# Fitting a helical minibinder to an acyl-CoA thioesterase

How do you grip a surface that is part grease and part exposed backbone? This site on an acyl-CoA thioesterase poses that problem: its hydrophobic side chains need covering, while its strand edges and loops need hydrogen-bond partners. Our binder must supply both from two helices and 72 residues.

Here is the target: MTLREQEIQRRTELSVTRVTKAVFPSTTNHHNTLFGGTALAWMDEVSFIAATRFCRLPLVTVSTDRIDFNHPIAAGSIVELVGRVVKVGNTSLKVEVEVFVESMSCDGREKAIHGLFSFVAIDDDKRPVPVLPGFAT

And here is the starting binder: NSAEEQEKEFRDLWDRKEKERRRLEREGRKIEKKLEKDGGKDEKTIKAFHRHLEKMEEFHREFMRELRKIFQ

The two are predicted to dock like this:
Amino acid sequence: MTLREQEIQRRTELSVTRVTKAVFPSTTNHHNTLFGGTALAWMDEVSFIAATRFCRLPLVTVSTDRIDFNHPIAAGSIVELVGRVVKVGNTSLKVEVEVFVESMSCDGREKAIHGLFSFVAIDDDKRPVPVLPGFAT
Amino acid sequence: NSAEEQEKEFRDLWDRKEKERRRLEREGRKIEKKLEKDGGKDEKTIKAFHRHLEKMEEFHREFMRELRKIFQ
Repeated sequence: MTLREQEIQRRTELSVTRVTKAVFPSTTNHHNTLFGGTALAWMDEVSFIAATRFCRLPLVTVSTDRIDFNHPIAAGSIVELVGRVVKVGNTSLKVEVEVFVESMSCDGREKAIHGLFSFVAIDDDKRPVPVLPGFAT
Repeated sequence: NSAEEQEKEFRDLWDRKEKERRRLEREGRKIEKKLEKDGGKDEKTIKAFHRHLEKMEEFHREFMRELRKIFQ
């Protein structure tokens, strides 16, 4: 394993980002009415945090792969989002976000949503820079 | 609106914007590959990258504007 690969493994482990939320029923709260839109916002935030923890450089999103909304997330659920860096290029990162749904009334969880977010590290002039300066590709 | 109606409106919005979203996804992947190939040093690729970022921002702004209408 190269020094670059060792550093990637170390930073990948340290940058895993987990956020857990309870989705409460409400008769007047619009929060429950935007499960899909709320999930998108949470996934975007979690992916950005994981990428930032990995490289500590300014980042911009350049692409997202298809996000499957095949599973509506009901009120009365516990939701966990897990963001993890899964690919490291020269100037780019890919972060996988998995969204798990768990009932409040029973054990077990299942993956409801999956997305892949690609970032490019930039300098102050928004020019691409290496994500791991000092570690040759 | 009921939770069910707003979820349907969100899915309809998501489906309406799918073609443009996927076009931006493909453009982003092509630019990412070019940046990796030229090490982020080719000025033509950097200009395309910056233009792509503007399109992403415009798409996000319009999507959020439409999403907010669902809240009325």

Every structure and outcome we discuss is computed, not measured. Each design mutates the current lead and is compared with it.

## E7M/R22S/E36R

We begin on the binder's first helix with E7M/R22S/E36R, and predicted binding is much weaker. Binder E36 had hydrogen-bonded to the backbone of target N90, T91 and S92, whereas E7 and R22 made little or no contact. The variant cannot be placed reliably. A long, cationic arginine may suit that turn poorly, but the mutations are not separated.

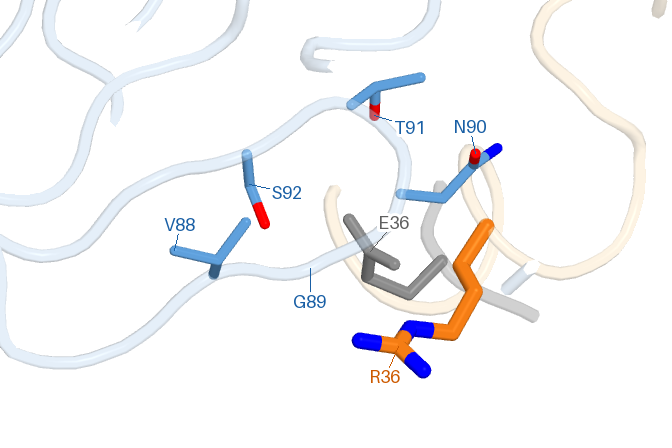
E36R beside target V88 to S92, with the old side chain gray, the new one orange and target residues blue, as in all close-ups. Here and below, any dashes link polar atoms that lie close in one sampled model; the text goes by what most predictions agree on, which may be fewer bonds.

## E36N

E36N alone outperforms the starting design in silico. The asparagine keeps glutamate's hydrogen bonds to the target turn and adds bonds to T91 and, through its own backbone, to N90. Binder M56 also comes to rest against target T61 and V62. A shorter amide that both donates and accepts hydrogen bonds probably fits this turn more closely. This becomes the current lead.

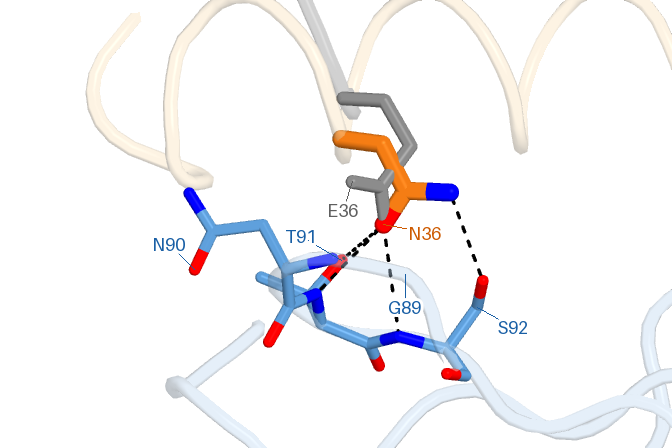
E36N with target G89, N90, T91 and S92.

## E25Y/H52L/M56Q

With E25Y/H52L/M56Q, predicted binding is weaker. On the first helix, tyrosine lies along target S63 to D65 but gives up glutamate's hydrogen bond to T64. On the second, leucine cannot reproduce histidine's bond to the backbone of target V62; glutamine supplies one instead, while losing methionine's contact with T61. The exchange apparently costs more than it returns, and we keep the lead.

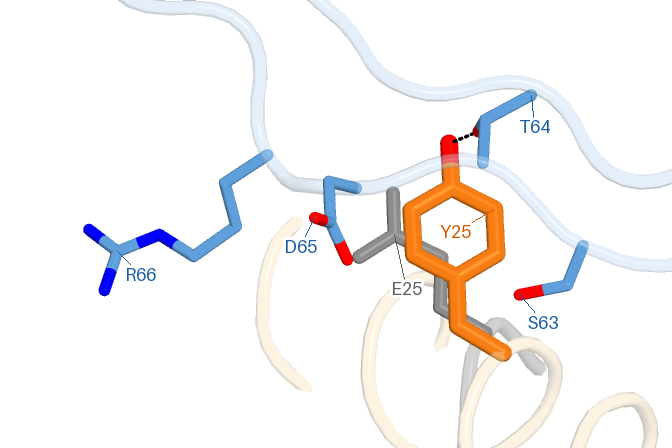
E25Y with target S63, T64, D65 and R66.

## E7K/R29E/F49R

Next, E7K/R29E/F49R underperforms badly in silico, leaving no trustworthy model of the complex. Binder F49, on the second helix, had covered a hydrophobic patch formed by target V60, V62, V120, I122 and P128. Burying a charge there is the likeliest problem, although R29E could also put an acid near target D65.

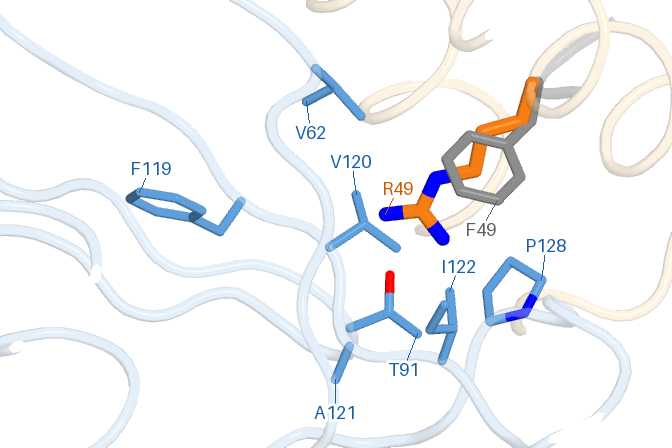
F49R laid onto the earlier design's pose, with target V62, T91, F119 to I122 and P128.

## L35F/N36R/E43P

For L35F/N36R/E43P, predicted binding is far weaker, and the binder's position is again uncertain. Binder L35 had rested on target V120 and P128, N36 had held the turn, and E43 had paired with target R127. Phenylalanine adds bulk, arginine replaces the compact amide, and proline removes the charge, so any of them could be responsible.

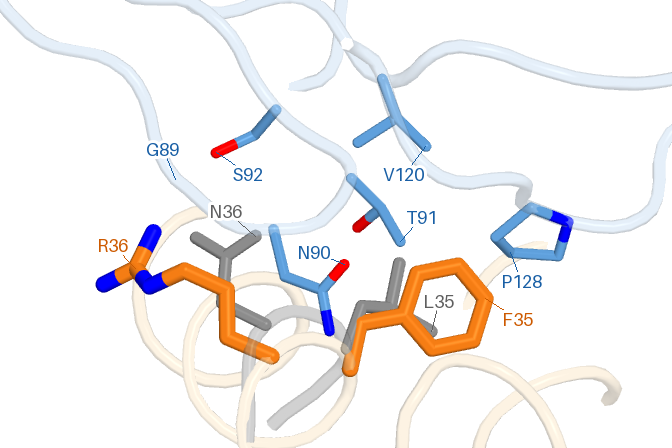
N36R and L35F laid onto the earlier design's pose, with target G89 to S92, V120 and P128.

## F10W

F10W leaves predicted binding essentially unchanged. On the first helix, phenylalanine had touched target F35 and G36; tryptophan settles over G36 and G37. Glycines expose a flat stretch of backbone that either ring can plausibly cover. The lead stays as it is.

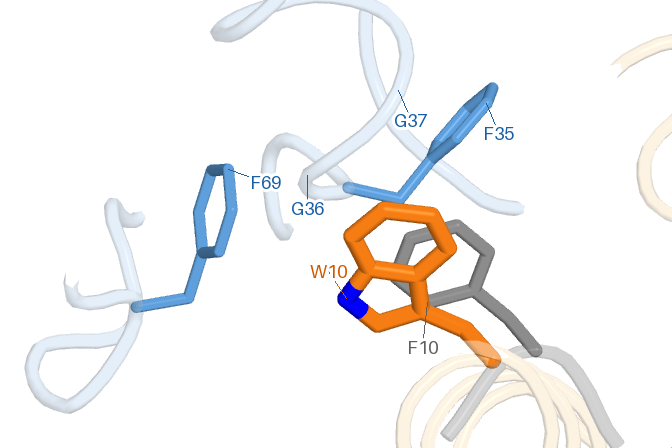
F10W with target F35, G36, G37 and F69.

## E25R

E25R also performs about as well as the lead in silico. Arginine removes a like-charge encounter with target D65, hydrogen-bonds to the backbone of T64 and extends along D65 and R66. That sounds favorable, but the contacts do not tell us why no gain follows. It is not adopted here.

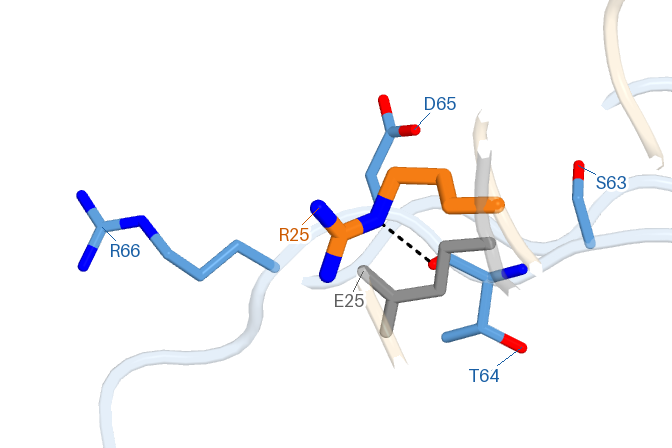
E25R with target S63, T64, D65 and R66.

## F10L/W14F

When we shrink neighboring aromatics with F10L/W14F, predicted binding is weaker. Leucine no longer reaches target F35 and G36, while phenylalanine at binder position 14 still meets target F69. The lost coverage of the glycine surface is a reasonable explanation, though the smaller ring at 14 may contribute.

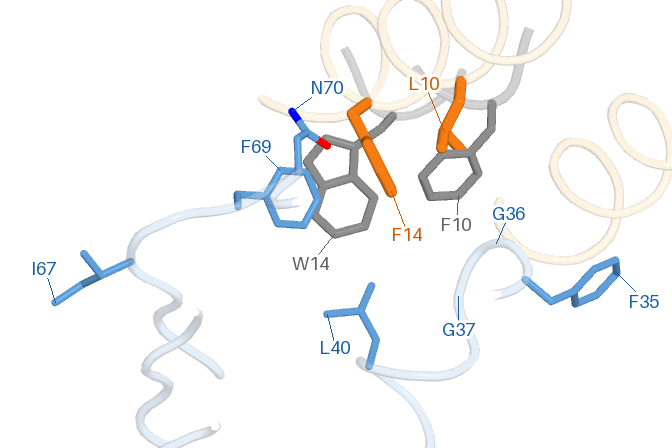
W14F and F10L with target F35, G36, G37, L40, I67, F69 and N70.

## E7D/I46Q/F49S

The combination E7D/I46Q/F49S underperforms by a wide margin in silico, with no dependable binding geometry. Binder I46 had leaned on target P128, next to F49 on the hydrophobic patch. Glutamine and serine are polar, and serine is far too small to fill in for a ring. Losing that cover probably matters more than shortening the peripheral E7.

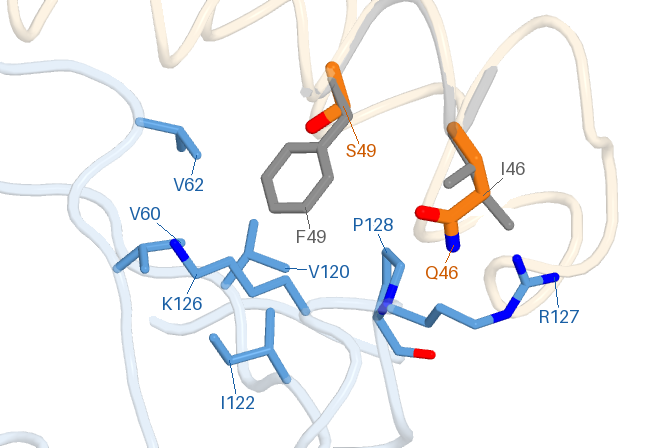
F49S and I46Q laid onto the earlier design's pose, with target V60, V62, V120, I122 and K126 to P128.

## R29Q/E32F

R29Q/E32F makes predicted binding much weaker. The glutamine actually gains hydrogen bonds, to target S63, D65, K94 and S118. But phenylalanine, though it lies against the strands, loses binder E32's hydrogen bonds to S92 and S118 and its salt bridge to K94. Binder N36 also loses part of its hold on N90 and T91. We can infer that a bulky ring on this polar surface disturbs the neighboring turn contacts.

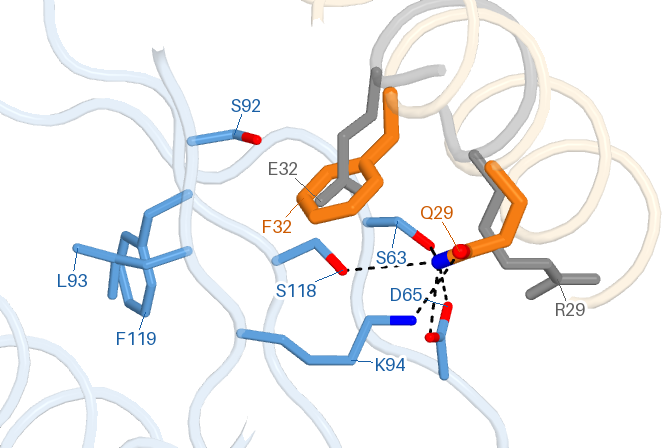
E32F and R29Q with target S63, D65, S92 to K94, S118 and F119.

## A3P/F10W/E25R

Now take A3P/F10W/E25R: predicted binding is stronger. Proline, near the binder's N-terminus, touches target N32, which alanine did not. Tryptophan again covers target G36 and G37, and arginine again runs along T64 to R66. Those two mutations were each neutral alone, so the gain may come from proline or from the combination. All three enter the current lead.

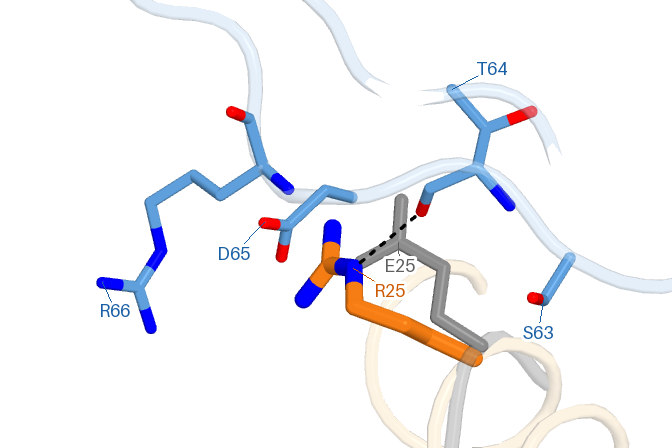
E25R with target S63, T64, D65 and R66.

## E4D/L35I/E43Y

E4D/L35I/E43Y falls far short of the lead in silico. Binder position 4 stays clear of the target. Isoleucine keeps contact with target P128 but trades V120 for T91, and tyrosine loses the salt bridge to R127. Binder I46 also leaves P128, and R25 exchanges its T64 backbone bond for a salt bridge to D65. The grip around target R127 and P128 seems to loosen.

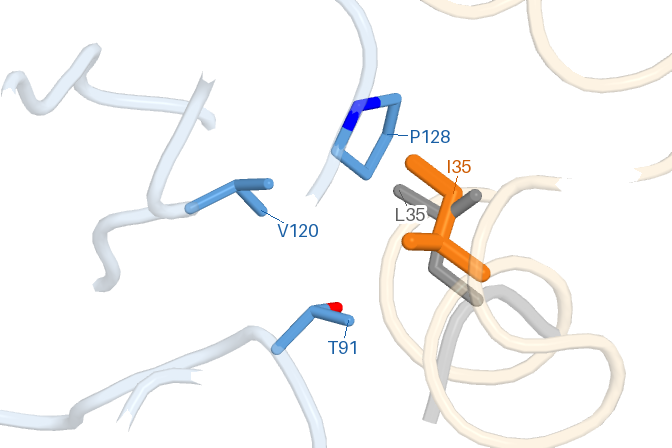
L35I with target T91, V120 and P128.

## P3F

With P3F, predicted binding holds level. Proline's contact with target N32 gives way to a ring contact with target F35. Such different side chains performing alike suggests that this end of the helix is permissive. Proline stays.

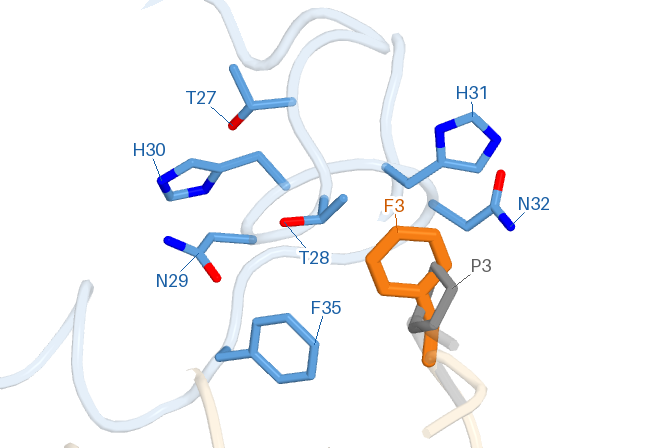
P3F with target T27 to N32 and F35.

## L67N/F71K

L67N/F71K, near the end of the second helix, outperforms the lead in silico. Binder position 67 makes no lasting contact before or after, and lysine loses the phenylalanine's contact with target F35. The contacts do not explain the gain. Both mutations are carried forward.

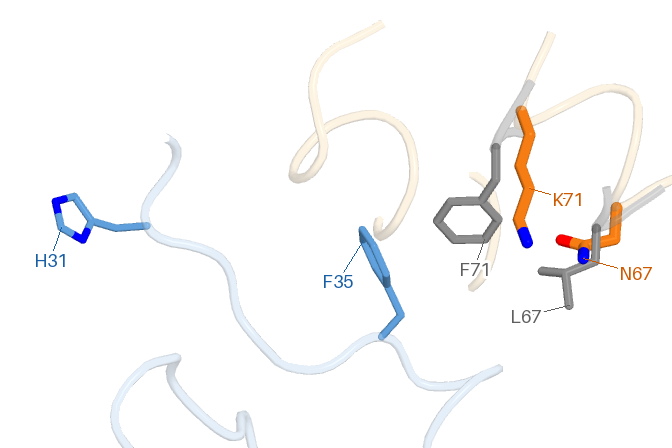
F71K and L67N with target H31 and F35.

## P3D/E32R/F49L

Predicted binding for P3D/E32R/F49L is far weaker. The binder adopts a different pose, with aspartate hydrogen-bonding to the backbone of target H30. Arginine loses glutamate's contacts with target V62 and S92, and leucine does not engage the hydrophobic patch. Hydrophobicity alone may be insufficient at binder position 49, but the charge reversal at 32 could equally drive the shift.

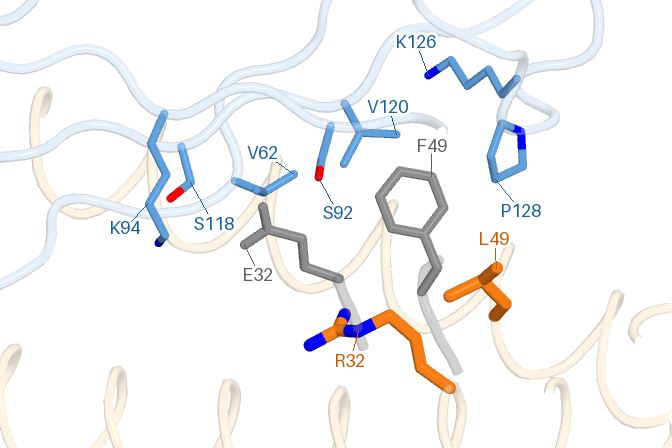
F49L and E32R with target V62, S92, K94, S118, V120, K126 and P128.

## E7N/H50Y/N67T

With E7N/H50Y/N67T, predicted binding is stronger. Asparagine keeps glutamate's contacts with target F35 and G36, and adds hydrogen bonds to T33 and the L34 backbone. Tyrosine preserves histidine's bond to the backbone of target K126, and threonine reaches F35. Binder W10 now also meets target F35 and L40, while W14 bonds to the I67 backbone. A short amide again seems to suit a loop, although it is not tested alone. This becomes the current lead.

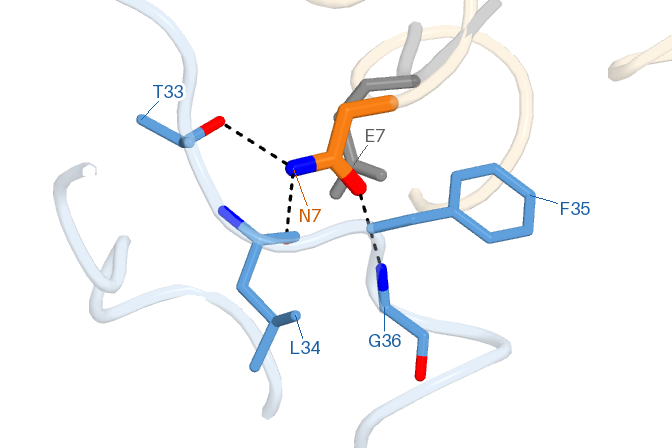
E7N with target T33, L34, F35 and G36.

## E4Q/I70N

E4Q/I70N underperforms in silico. Glutamine gains a hydrogen bond to target H31, but asparagine loses isoleucine's glancing contact with target F35, and binder T67 and K71 leave that ring too. Uncovering F35 may outweigh the new peripheral bond, so the lead is retained.

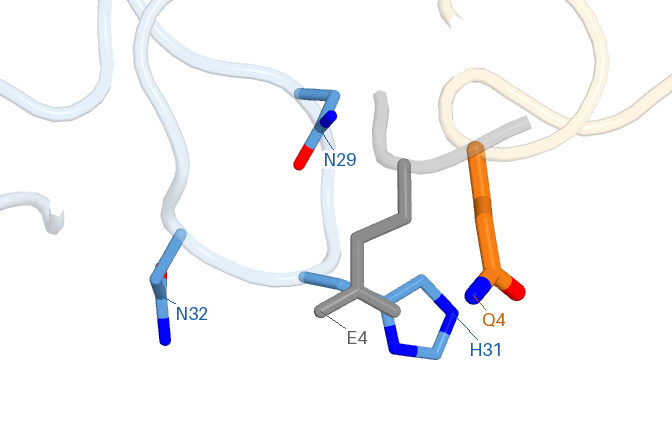
E4Q with target N29, H31 and N32.

## Q6K/I46V

Q6K/I46V makes no appreciable difference to predicted binding. Lysine, like glutamine, only grazes target F35, and valine still rests on target P128. A slightly smaller hydrophobic side chain appears adequate at binder position 46. Neither mutation is kept.

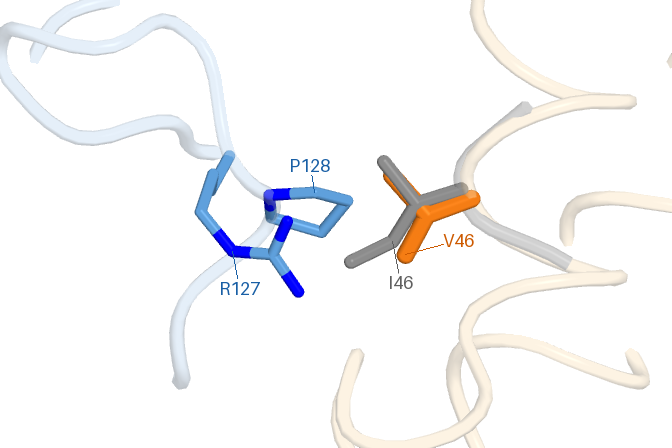
I46V with target R127 and P128.

## What this target wants from a binder

The best design overall carries A3P/E7N/F10W/E25R/E36N/H50Y/L67T/F71K. It far outperforms the starting design in silico, and its interface is modelled with confidence.

Its sequence is: NSPEEQNKEWRDLWDRKEKERRRLRREGRKIEKKLNKDGGKDEKTIKAFYRHLEKMEEFHREFMRETRKIKQ

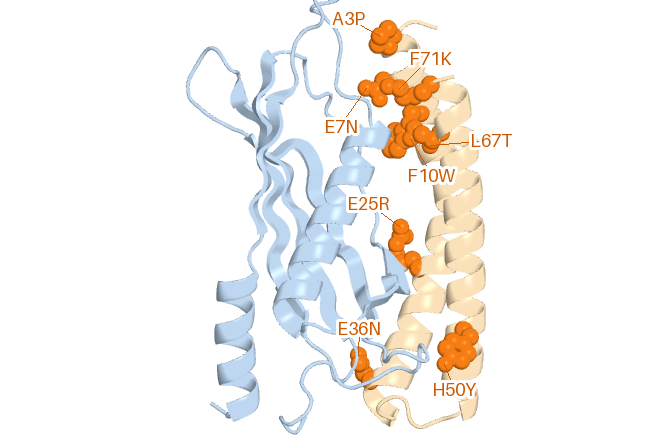
The final complex, with the target pale blue, the binder pale orange and side chains that differ from the start as orange spheres.

The predictions favor short amides against the target's loops. Binder N36, at the turn from target G89 to S92, is the one gain isolated by a single mutation; N7 plays a similar role along target T33 to G36. They also favor polar partners on the strands and a matching charge at the rim: binder E32 for target S92, R25 and H52 for the T64 and V62 backbone, and E43 for R127.

For the hydrophobic surfaces, they favor binder F49 on the patch around target V60, V120, I122 and P128, flanked by L35 and isoleucine or valine at 46. On the other side, phenylalanine or tryptophan at binder position 10 covers target G36, with W14 against F69. Binder position 3 is more forgiving.

The predictions argue against arginine at binder position 36, a ring or positive charge at 32, shrinking the aromatics at 10 and 14 together, and replacing F49 or E43. Each of those warnings comes from combined mutations, so the blame remains an inference.